Designing a nanobody against an archaeal ArsR family regulator

A surface that mixes hydrocarbon with charge asks two things of a binder: to cover the nonpolar side chains, and to leave the charged groups beside them with either a partner or access to water. The site considered here, on an ArsR family transcriptional regulator from Candidatus Woesearchaeota, posed that problem, with leucines and isoleucines lying among lysines and acidic residues. All structures and binding outcomes below came from prediction, and none was measured.

The target sequence, possibly one domain of the protein, was: MERRSKDQIIKEIIKILEKGELSVNEIARKIKANWSTTNNALELLKGLEIVKEIITTPKIRIFRLIKKKG

The starting nanobody was: QVQLVESGGGLVQAGDSLTLSCAASGRTSSGNVMGWFRQHPGKEREFVASIIVRIGLTYYADSVKGRFTISRDDVKNMVYLQMNSLKPEDTAVYYCAAVARGLLFKDGRDADYWGQGTQVTVSS

Here is the predicted structure of the unmutated complex.
């Protein structure tokens, strides 16, 4: 039985985003978490200015890590 | 706009403990991540530890896990590195670093601010 802390979920999201931009659905699938959990973590990271939402449509939200290189 | 000042370095014996402090001043409210790097003689800076200050989430280099602890005091704008079970290979200049936006990755390229460094010397 696997239980992950909020901190672990956040670390997993950060790790997969190091590889590129991903949608909420893609992130949720890769970390094996539900959409709501994933979305809430991304909103927290966005508010902390650690990630950036680069595409927002009714169907898709895409995020990336904030980096210095433009 | 942000100044980082390290303190707490010195000469200790193997097995000793030491606490480094990093005081951040200026417009520190924009700094989300702070951390520590170290530079051994003749080598490039290497990552030691970092903390996402507002939520307390920490990262450590494998070489220091279990021995070092990074922590914060949000009220004082301080970040600490508690170093236990020190070894001669921990001898280095330790630098505090901060990034206003994003993360502080192990290569340090994203760091916005650096301190001047504090020497830690661990004798056998």
């Amino acid at each position: 039985m696997e239980r992950r802390s909020k901190d672990q979920i956040i670390k997993e999201i950060i790790k997969i985003l190091e590889k590129g931009e991903l949608s909420v659905n893609e992130i949720a699938r890769k970390i094996k978490a539900n959409w709501s959990t994933t979305n809430n973590a991304l909103e927290l990271l966005k508010g902390l200015e650690i990630v950036k939402e680069i595409i927002t449509t009714p169907k898709i939200r895409i995020f990336r890590l904030i980096k210095k290189k433009g | 706009q942000v100044q980082l000042v390290e303190s707490g370095g010195g000469l200790v014996q193997a097995g000793d403990s030491l606490t480094l402090s990093c005081a951040a001043s200026g417009r520190t409210s924009s700094g989300n991540v702070m951390g520590w790097f170290r530079q051994h003689p003749g080598k490039e800076r290497e990552f030691v530890a970092s903390i996402i200050v507002r939520i307390g989430l920490t990262y450590y280099a494998d070489s220091v896990k279990g021995r070092f602890t990074i922590s914060r005091d949000d009220v004082k704008n301080m970040v600490y590195l508690q170093m236990n079970s020190l070894k001669p290979e921990d001898t280095a200049v330790y630098y505090c670093a901060a990034v206003a936006r994003g993360l502080l990755f192990k290569d340090g390229r994203d760091a916005d601010y650096w301190g001047q460094g504090t020497q830690v010397t661990v004798s056998s």

Residues are numbered sequentially along each chain, not by an antibody convention. At the start, the binder's second complementarity-determining loop, CDR2, lay against the target's helical residues Asp7, Ile10, Lys11 and Leu48 and its loop residue Ile50. The binder's CDR3 reached target Ile14 in a helix, Leu65 in a strand, and Glu49, Ile50, Ile66 and Lys68 in loops. A script chose the edits, all in the binder, and each design was made from and compared with the best so far, called the incumbent.

The first design combined Gly102→Thr and Asp110→Asn in CDR3, and predicted affinity fell sharply. Gly102 had made a backbone-to-backbone hydrogen bond with target Glu49, and Asp110 had rested against target Lys68. The variant could not be placed reliably on the target. Threonine may have crowded a close backbone approach, or asparagine may have given up a useful negative charge, but the two effects could not be separated.

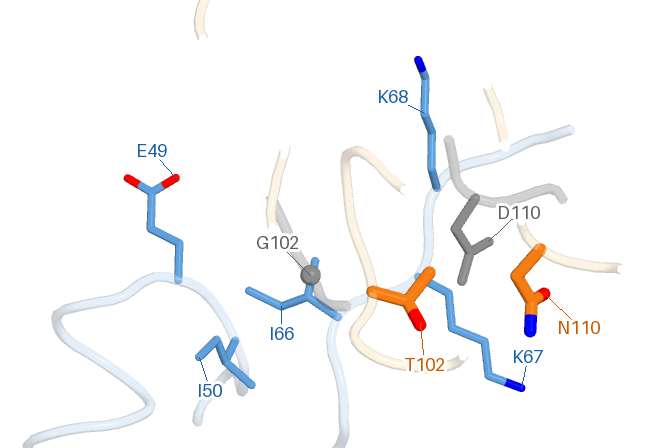
Gly102→Thr and Asp110→Asn near target Glu49, Ile50 and Lys68, with old side chains in gray, new ones in orange and target residues in blue. Each close-up shows one of several predicted models, with close polar atoms joined by dashes; the discussion ignores those that don't recur across predictions.

Ser30→Arg, in CDR1, left predicted affinity essentially unchanged. Neither serine nor arginine kept a steady contact with the target, so the added charge had no evident partner there. The starting design remained the incumbent.

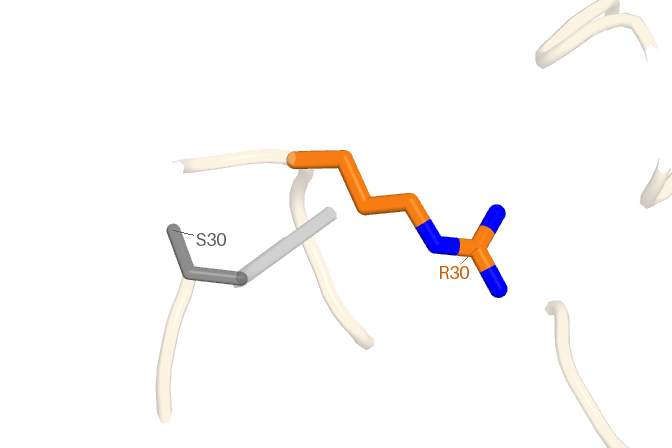
Ser30→Arg, with no target residue near enough to be drawn.

Arg54→Lys in CDR2, together with Ala100→Leu in CDR3, was expected to help. Lysine lay against target Leu48 as arginine had, a role open to both because their charged tips sit on hydrocarbon stems. Position 100 made no steady target contact before or after. The contacts therefore did not explain the gain or assign it to either edit. Both were carried into the new incumbent.

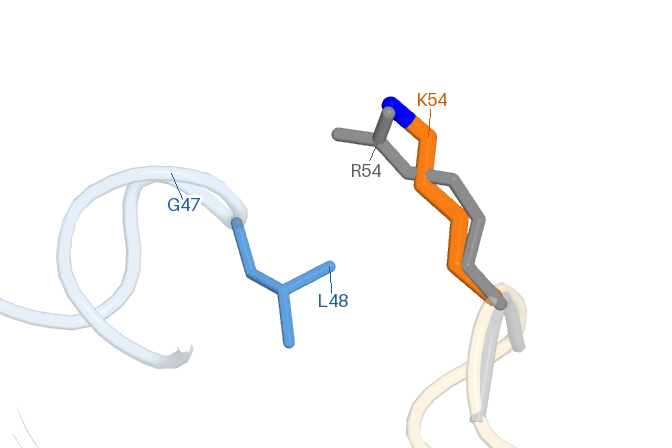
Arg54→Lys beside target Gly47 and Leu48.

With Lys54→Asn and Tyr59→Glu, both in CDR2, predicted affinity was lower. Asparagine still met target Leu48, but glutamate only grazed target Lys11, against which the tyrosine had packed. An aromatic ring may suit the stem of that lysine better than an opposite charge suits its tip, although the edit at position 54 could also have contributed. Neither edit was kept.

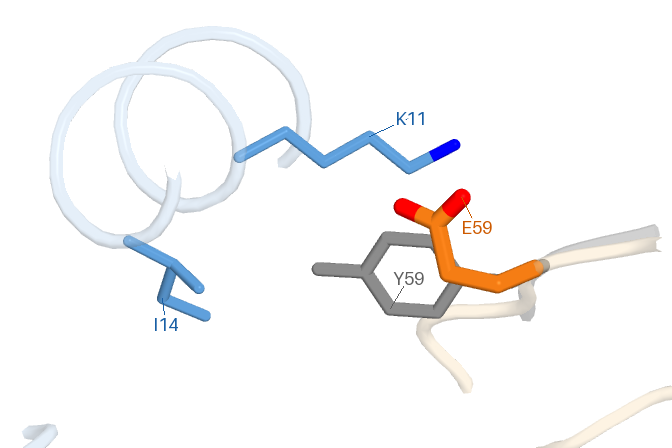
Tyr59→Glu near target Lys11 and Ile14.

The CDR3 pair Leu103→Lys and Asp110→Asn was strongly disfavored by the calculation. Leu103 had sat among target Ile14, Ile50 and Leu65, while Asp110 only brushed target Lys67 and Lys68. No dependable binding geometry emerged for the variant. Putting a charge into a nonpolar patch is usually costly, which made the lysine a plausible cause. However, Asp110→Asn had also been in the first design and could not be cleared of blame.

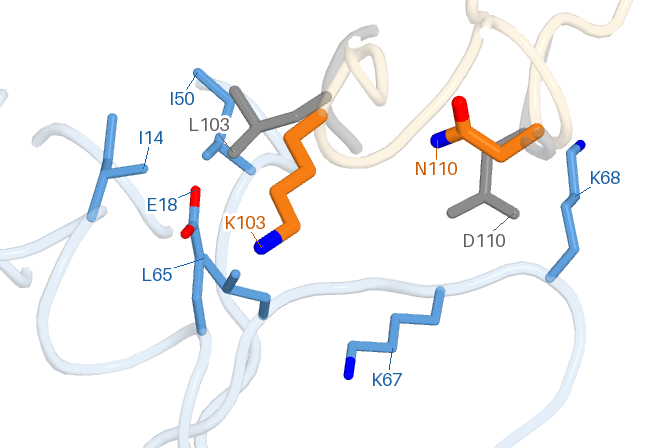
Leu103→Lys and Asp110→Asn, laid onto the earlier pose, with target Ile14, Ile50, Leu65, Lys67 and Lys68.

Thr58→Asp, in CDR2, was expected neither to help nor to hurt. The backbone at this position kept its hydrogen bond to target Lys11, and aspartate added a salt bridge to the same residue. Charged groups give up favorable contact with water when they pair, which may be why the bridge brought no net benefit. Threonine stayed.

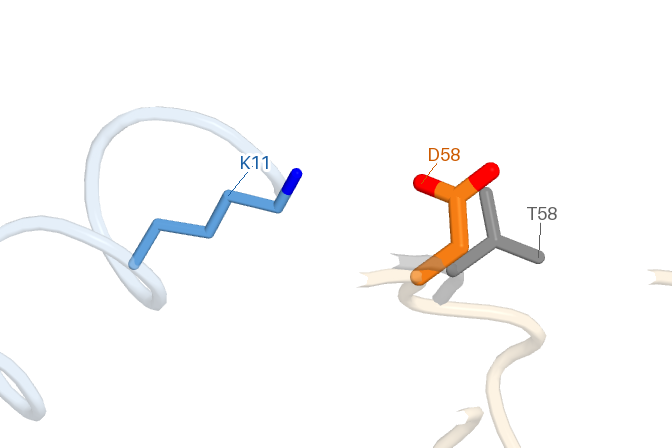
Thr58→Asp beside target Lys11.

Leu57→Phe, also in CDR2, was expected to give a much weaker binder. Leucine had fitted against Asp7 and Lys11 on a target helix, whereas the phenylalanine variant had no convincing placement. Both side chains are nonpolar, so the likely difficulty was the size and shape of the rigid ring. The incumbent kept its leucine.

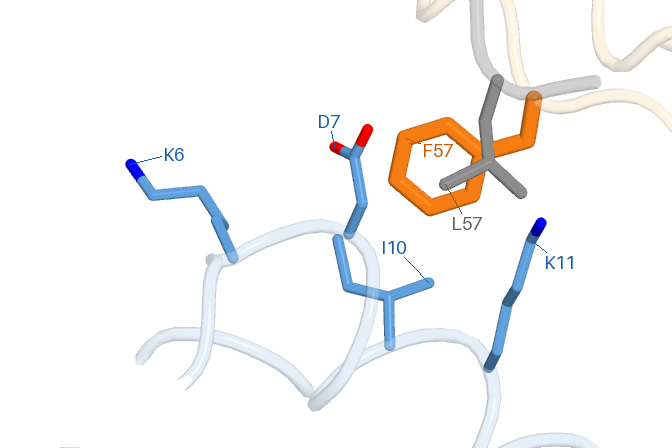
Leu57→Phe near target Lys6, Asp7, Ile10 and Lys11.

When Ile52→Ser and Leu57→Gln were made together in CDR2, predicted affinity dropped steeply. Ile52 had covered target Ile50, and Leu57 had lain against target Asp7 and Lys11. Again the binder could not be positioned with confidence. Both edits traded hydrocarbon for a polar group and probably weakened the loop's packing, though their shares were unknown. The pair was discarded.

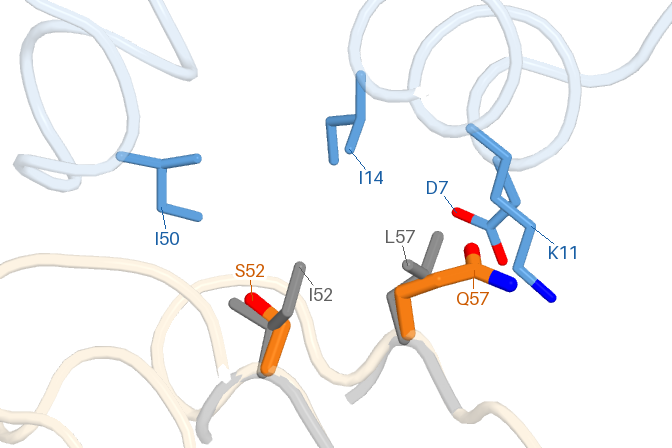
Ile52→Ser and Leu57→Gln, laid onto the earlier pose, with target Asp7, Lys11, Ile14 and Ile50.

Leu103→Val, in CDR3, made little difference to predicted affinity. The shorter valine still reached target Leu65 but no longer packed against Ile14 or Ile50. Set beside the lysine design, this suggested that nonpolar character mattered more here than filling the whole patch. With no gain from the edit, leucine was retained.

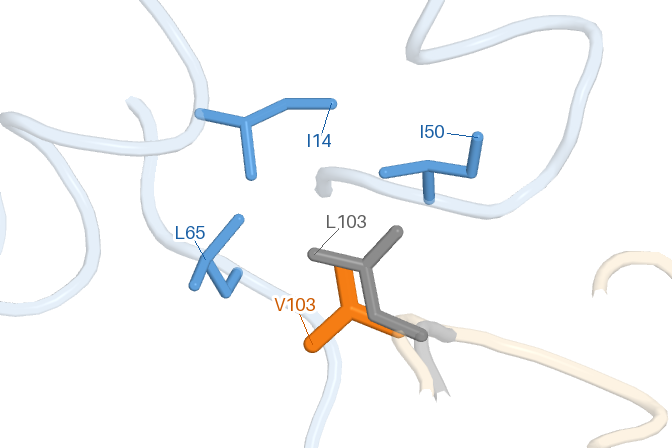
Leu103→Val with target Ile14, Ile50 and Leu65.

The next design paired Ser30→Arg in CDR1 with Val99→Pro in CDR3, and predicted affinity rose. Neither position held a steady target contact, before or after. Elsewhere, however, binder Asn32 came to rest on target Leu48, and binder Asp110 gained a hydrogen bond to the backbone of target Lys68. Proline restricts backbone rotation and may have steadied CDR3 in a useful shape. The earlier neutral result for Ser30→Arg pointed toward proline as the cause, although proline was never tried alone. Both edits entered the incumbent.

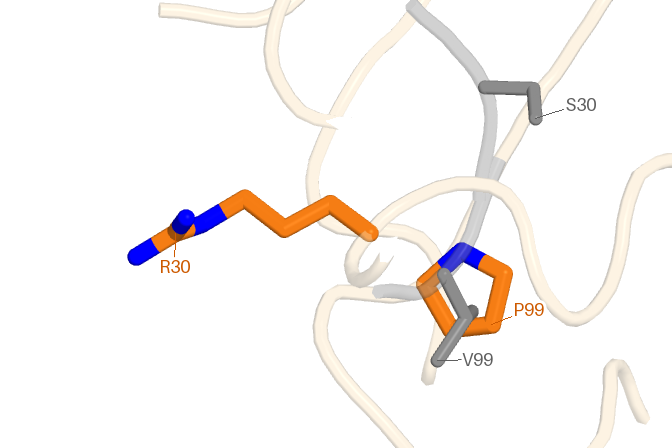
Ser30→Arg and Val99→Pro, with the old binder laid onto the new pose and no target residue close enough to be drawn.

Lys54→Arg with Ile55→Val, in CDR2, was expected to hurt considerably. The restored arginine still leaned on target Leu48, but valine contacted target Leu44 in place of the Leu48 that isoleucine had covered. Shortening this side chain may have loosened the fit against the helix. The return to arginine also undid part of an earlier gain, so either edit could have been responsible. Neither was adopted.

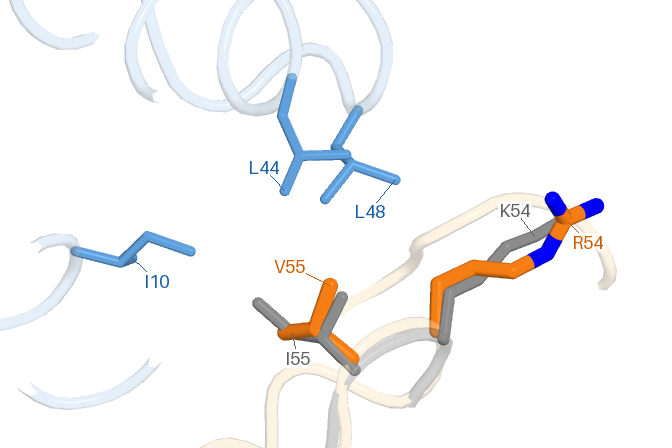
Lys54→Arg and Ile55→Val near target Ile10, Leu44 and Leu48.

Tyr59→Trp, in CDR2, was favored by the calculation. Tyrosine had packed against target Lys11, and tryptophan kept that contact while extending to target Ile14. Binder Phe105 also gained contact with target Glu18. The broader indole ring probably covered the lysine stem and the neighboring isoleucine together, a reading consistent with the earlier loss in the glutamate design. This gain could be credited to a single edit, and the design became the incumbent.

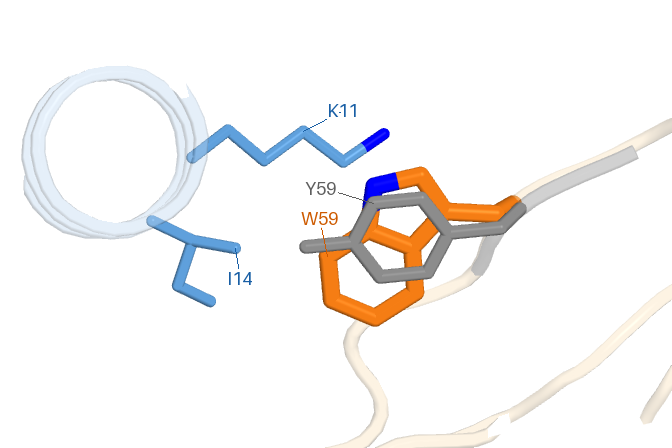
Tyr59→Trp against target Lys11 and Ile14.

Predicted affinity was far lower after Asn32→Lys in CDR1 and Arg101→Glu in CDR3. Asn32 had packed on target Leu48 and hydrogen-bonded to its backbone, while lysine made no lasting contact. Arg101 had lain against target Glu49, but glutamate met target Ile66 instead, perhaps repelled by the like charge. Binder Phe105 also left target Lys67, and binder Asp110 lost its bond to the backbone of target Lys68. The disturbance thus extended beyond the edited positions, and the incumbent stood.

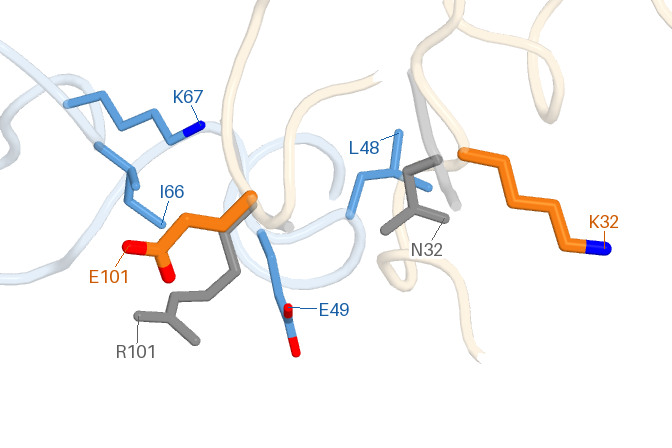
Asn32→Lys and Arg101→Glu with target Leu48, Glu49, Ile66 and Lys67.

A design carrying Thr58→Trp in CDR2 and Asp112→Trp in CDR3 was expected to be a far weaker binder. The backbone bond from position 58 to target Lys11 disappeared, as did the salt bridge from Asp112 to target Lys68. The nanobody adopted a different pose, with Trp58 skimming target Lys68 and Trp112 lying on target Gly47 and Leu48. Added bulk, lost charge or both may have dislodged it, and the edits were dropped.

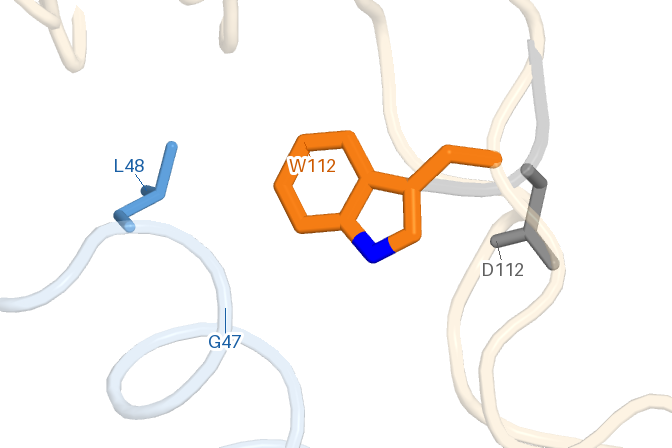
Asp112→Trp near target Gly47 and Leu48, with the old binder laid onto the new pose.

The calculation heavily disfavored Ile55→Phe with Leu57→Phe in CDR2. Phe55 added target Ile10 and Leu44 to the existing Leu48 contact, and Phe57 kept target Ile10 and Lys11 while exchanging Asp7 for Ile14. Yet the binder shifted, and both its Asn32 and its Lys54 lost hold of target Leu48. The rings seemed to gain local contact at the expense of the overall fit, in keeping with the result for Leu57→Phe alone. Neither was retained.

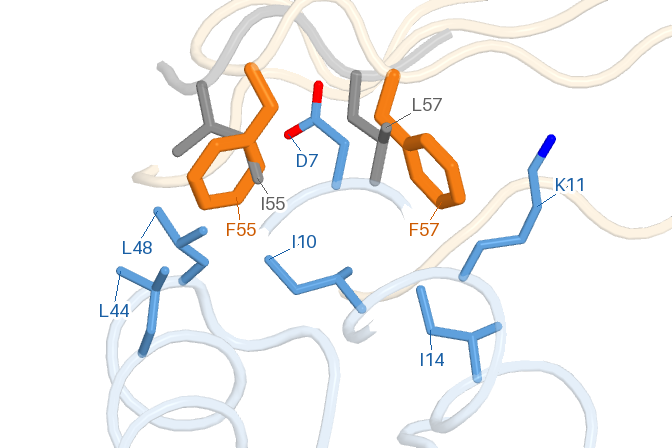
Ile55→Phe and Leu57→Phe with target Asp7, Ile10, Lys11, Ile14, Leu44 and Leu48.

Gly102→Asn and Asp112→Asn, in CDR3, caused a large fall in predicted affinity. Position 102 lost its backbone bond to target Glu49 and only grazed target Glu18 and Lys67. Position 112 lost its salt bridge to target Lys68 and moved to Lys69 and Gly70. In the shifted pose, binder Gly31 bonded to the backbone of target Leu48 and binder Leu104 met target Lys15 and Glu18, but binder Asn32 and Arg101 left their partners. As with threonine earlier, a side chain at position 102 may have obstructed the backbone pairing, though the lost charge was an equally possible cause. The incumbent was unchanged.

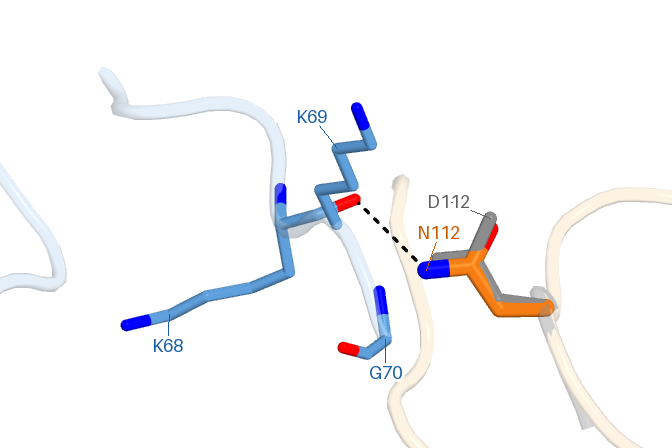
Asp112→Asn near target Lys68, Lys69 and Gly70, with the old binder laid onto the new pose.

The CDR3 edits Arg109→Tyr and Asp110→Glu were expected to hurt. Arginine had lightly touched target Lys68, and tyrosine found no steady partner. Glutamate preserved the negative charge but lost the hydrogen bond to the backbone of target Lys68, merely brushing that residue and Lys69. Its extra methylene may have misplaced the carboxylate, although this edit was not tested alone. Both were set aside.

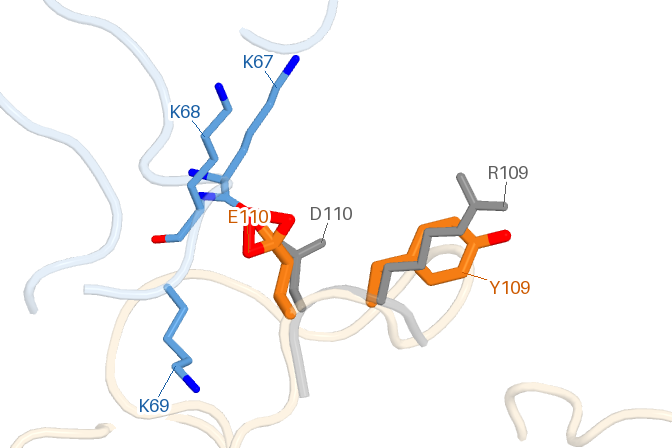
Arg109→Tyr and Asp110→Glu near target Lys67, Lys68 and Lys69.

For Arg109→Gln with Asp112→Tyr, again in CDR3, predicted affinity was much lower. Glutamine lost arginine's faint contact with target Lys68. Tyrosine could not form the salt bridge and made only glancing contact with target Lys68, Lys69 and Gly70, while binder Asp110 lost its bond to the target backbone. Every design that removed Asp112 had fared very poorly, which suggested that its charge helped anchor the loop, though each also carried a second edit. This pair was not kept.

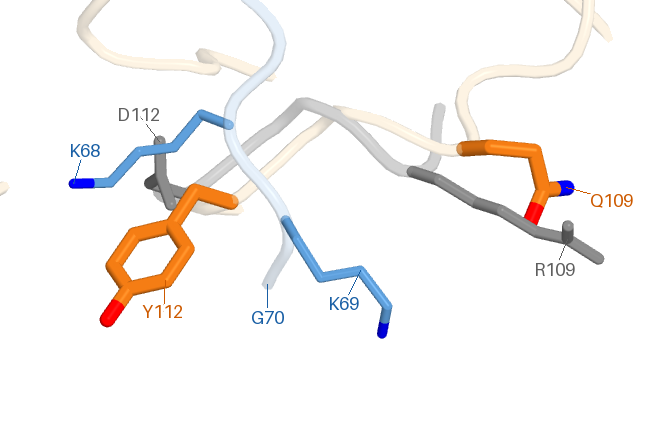
Arg109→Gln and Asp112→Tyr near target Lys68, Lys69 and Gly70.

The best design overall was the incumbent established by Tyr59→Trp, which also carried Ser30→Arg, Arg54→Lys, Val99→Pro and Ala100→Leu. Its interface was modelled with confidence, and its predicted affinity was far higher than that of the starting nanobody.

Its sequence was: QVQLVESGGGLVQAGDSLTLSCAASGRTSRGNVMGWFRQHPGKEREFVASIIVKIGLTWYADSVKGRFTISRDDVKNMVYLQMNSLKPEDTAVYYCAAPLRGLLFKDGRDADYWGQGTQVTVSS

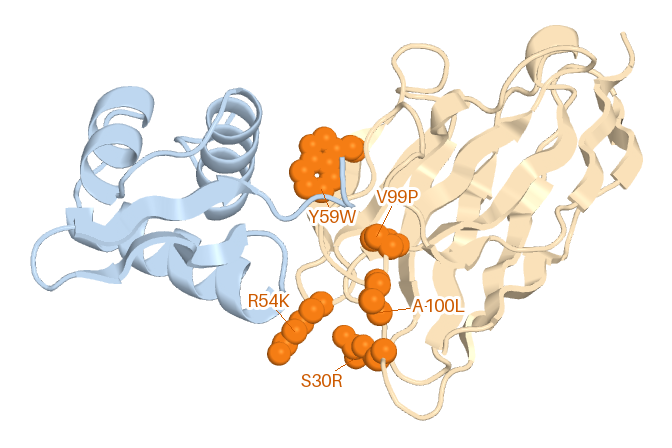
The whole final complex, with the target in pale blue, the binder in pale orange and the side chains that differ from the start as orange spheres.

Against the target's nonpolar surface, the predictions favored closely fitted side chains: binder Ile52 on target Ile50, Ile55 and Lys54 on Leu48, and Leu57 on Asp7, Ile10 and Lys11. Binder position 103 accepted leucine or valine in the patch formed by target Ile14, Ile50 and Leu65, with binder Phe105 alongside on target Glu18, Leu65 and Lys67. Extra bulk was clearly rewarded at binder position 59, where tryptophan spanned target Lys11 and Ile14. Away from the contacts, the favored design had Pro99 and Leu100, which may have shaped CDR3.

Among the polar contacts, the predictions favored keeping binder Asn32 at the backbone of target Leu48, the backbone of position 58 at target Lys11, Arg101 and Gly102 at target Glu49, and Asp110, the Ala111 backbone and Asp112 around target Lys68. They disfavored phenylalanine at binder position 57, and an added salt bridge at 58 earned nothing. On the less certain evidence of paired edits, they also argued against polar residues at 52, 57 or 103, a smaller or larger residue at 55, an acid at 59 or 101, a side chain at 102, and replacement of Asn32, Asp110 or Asp112.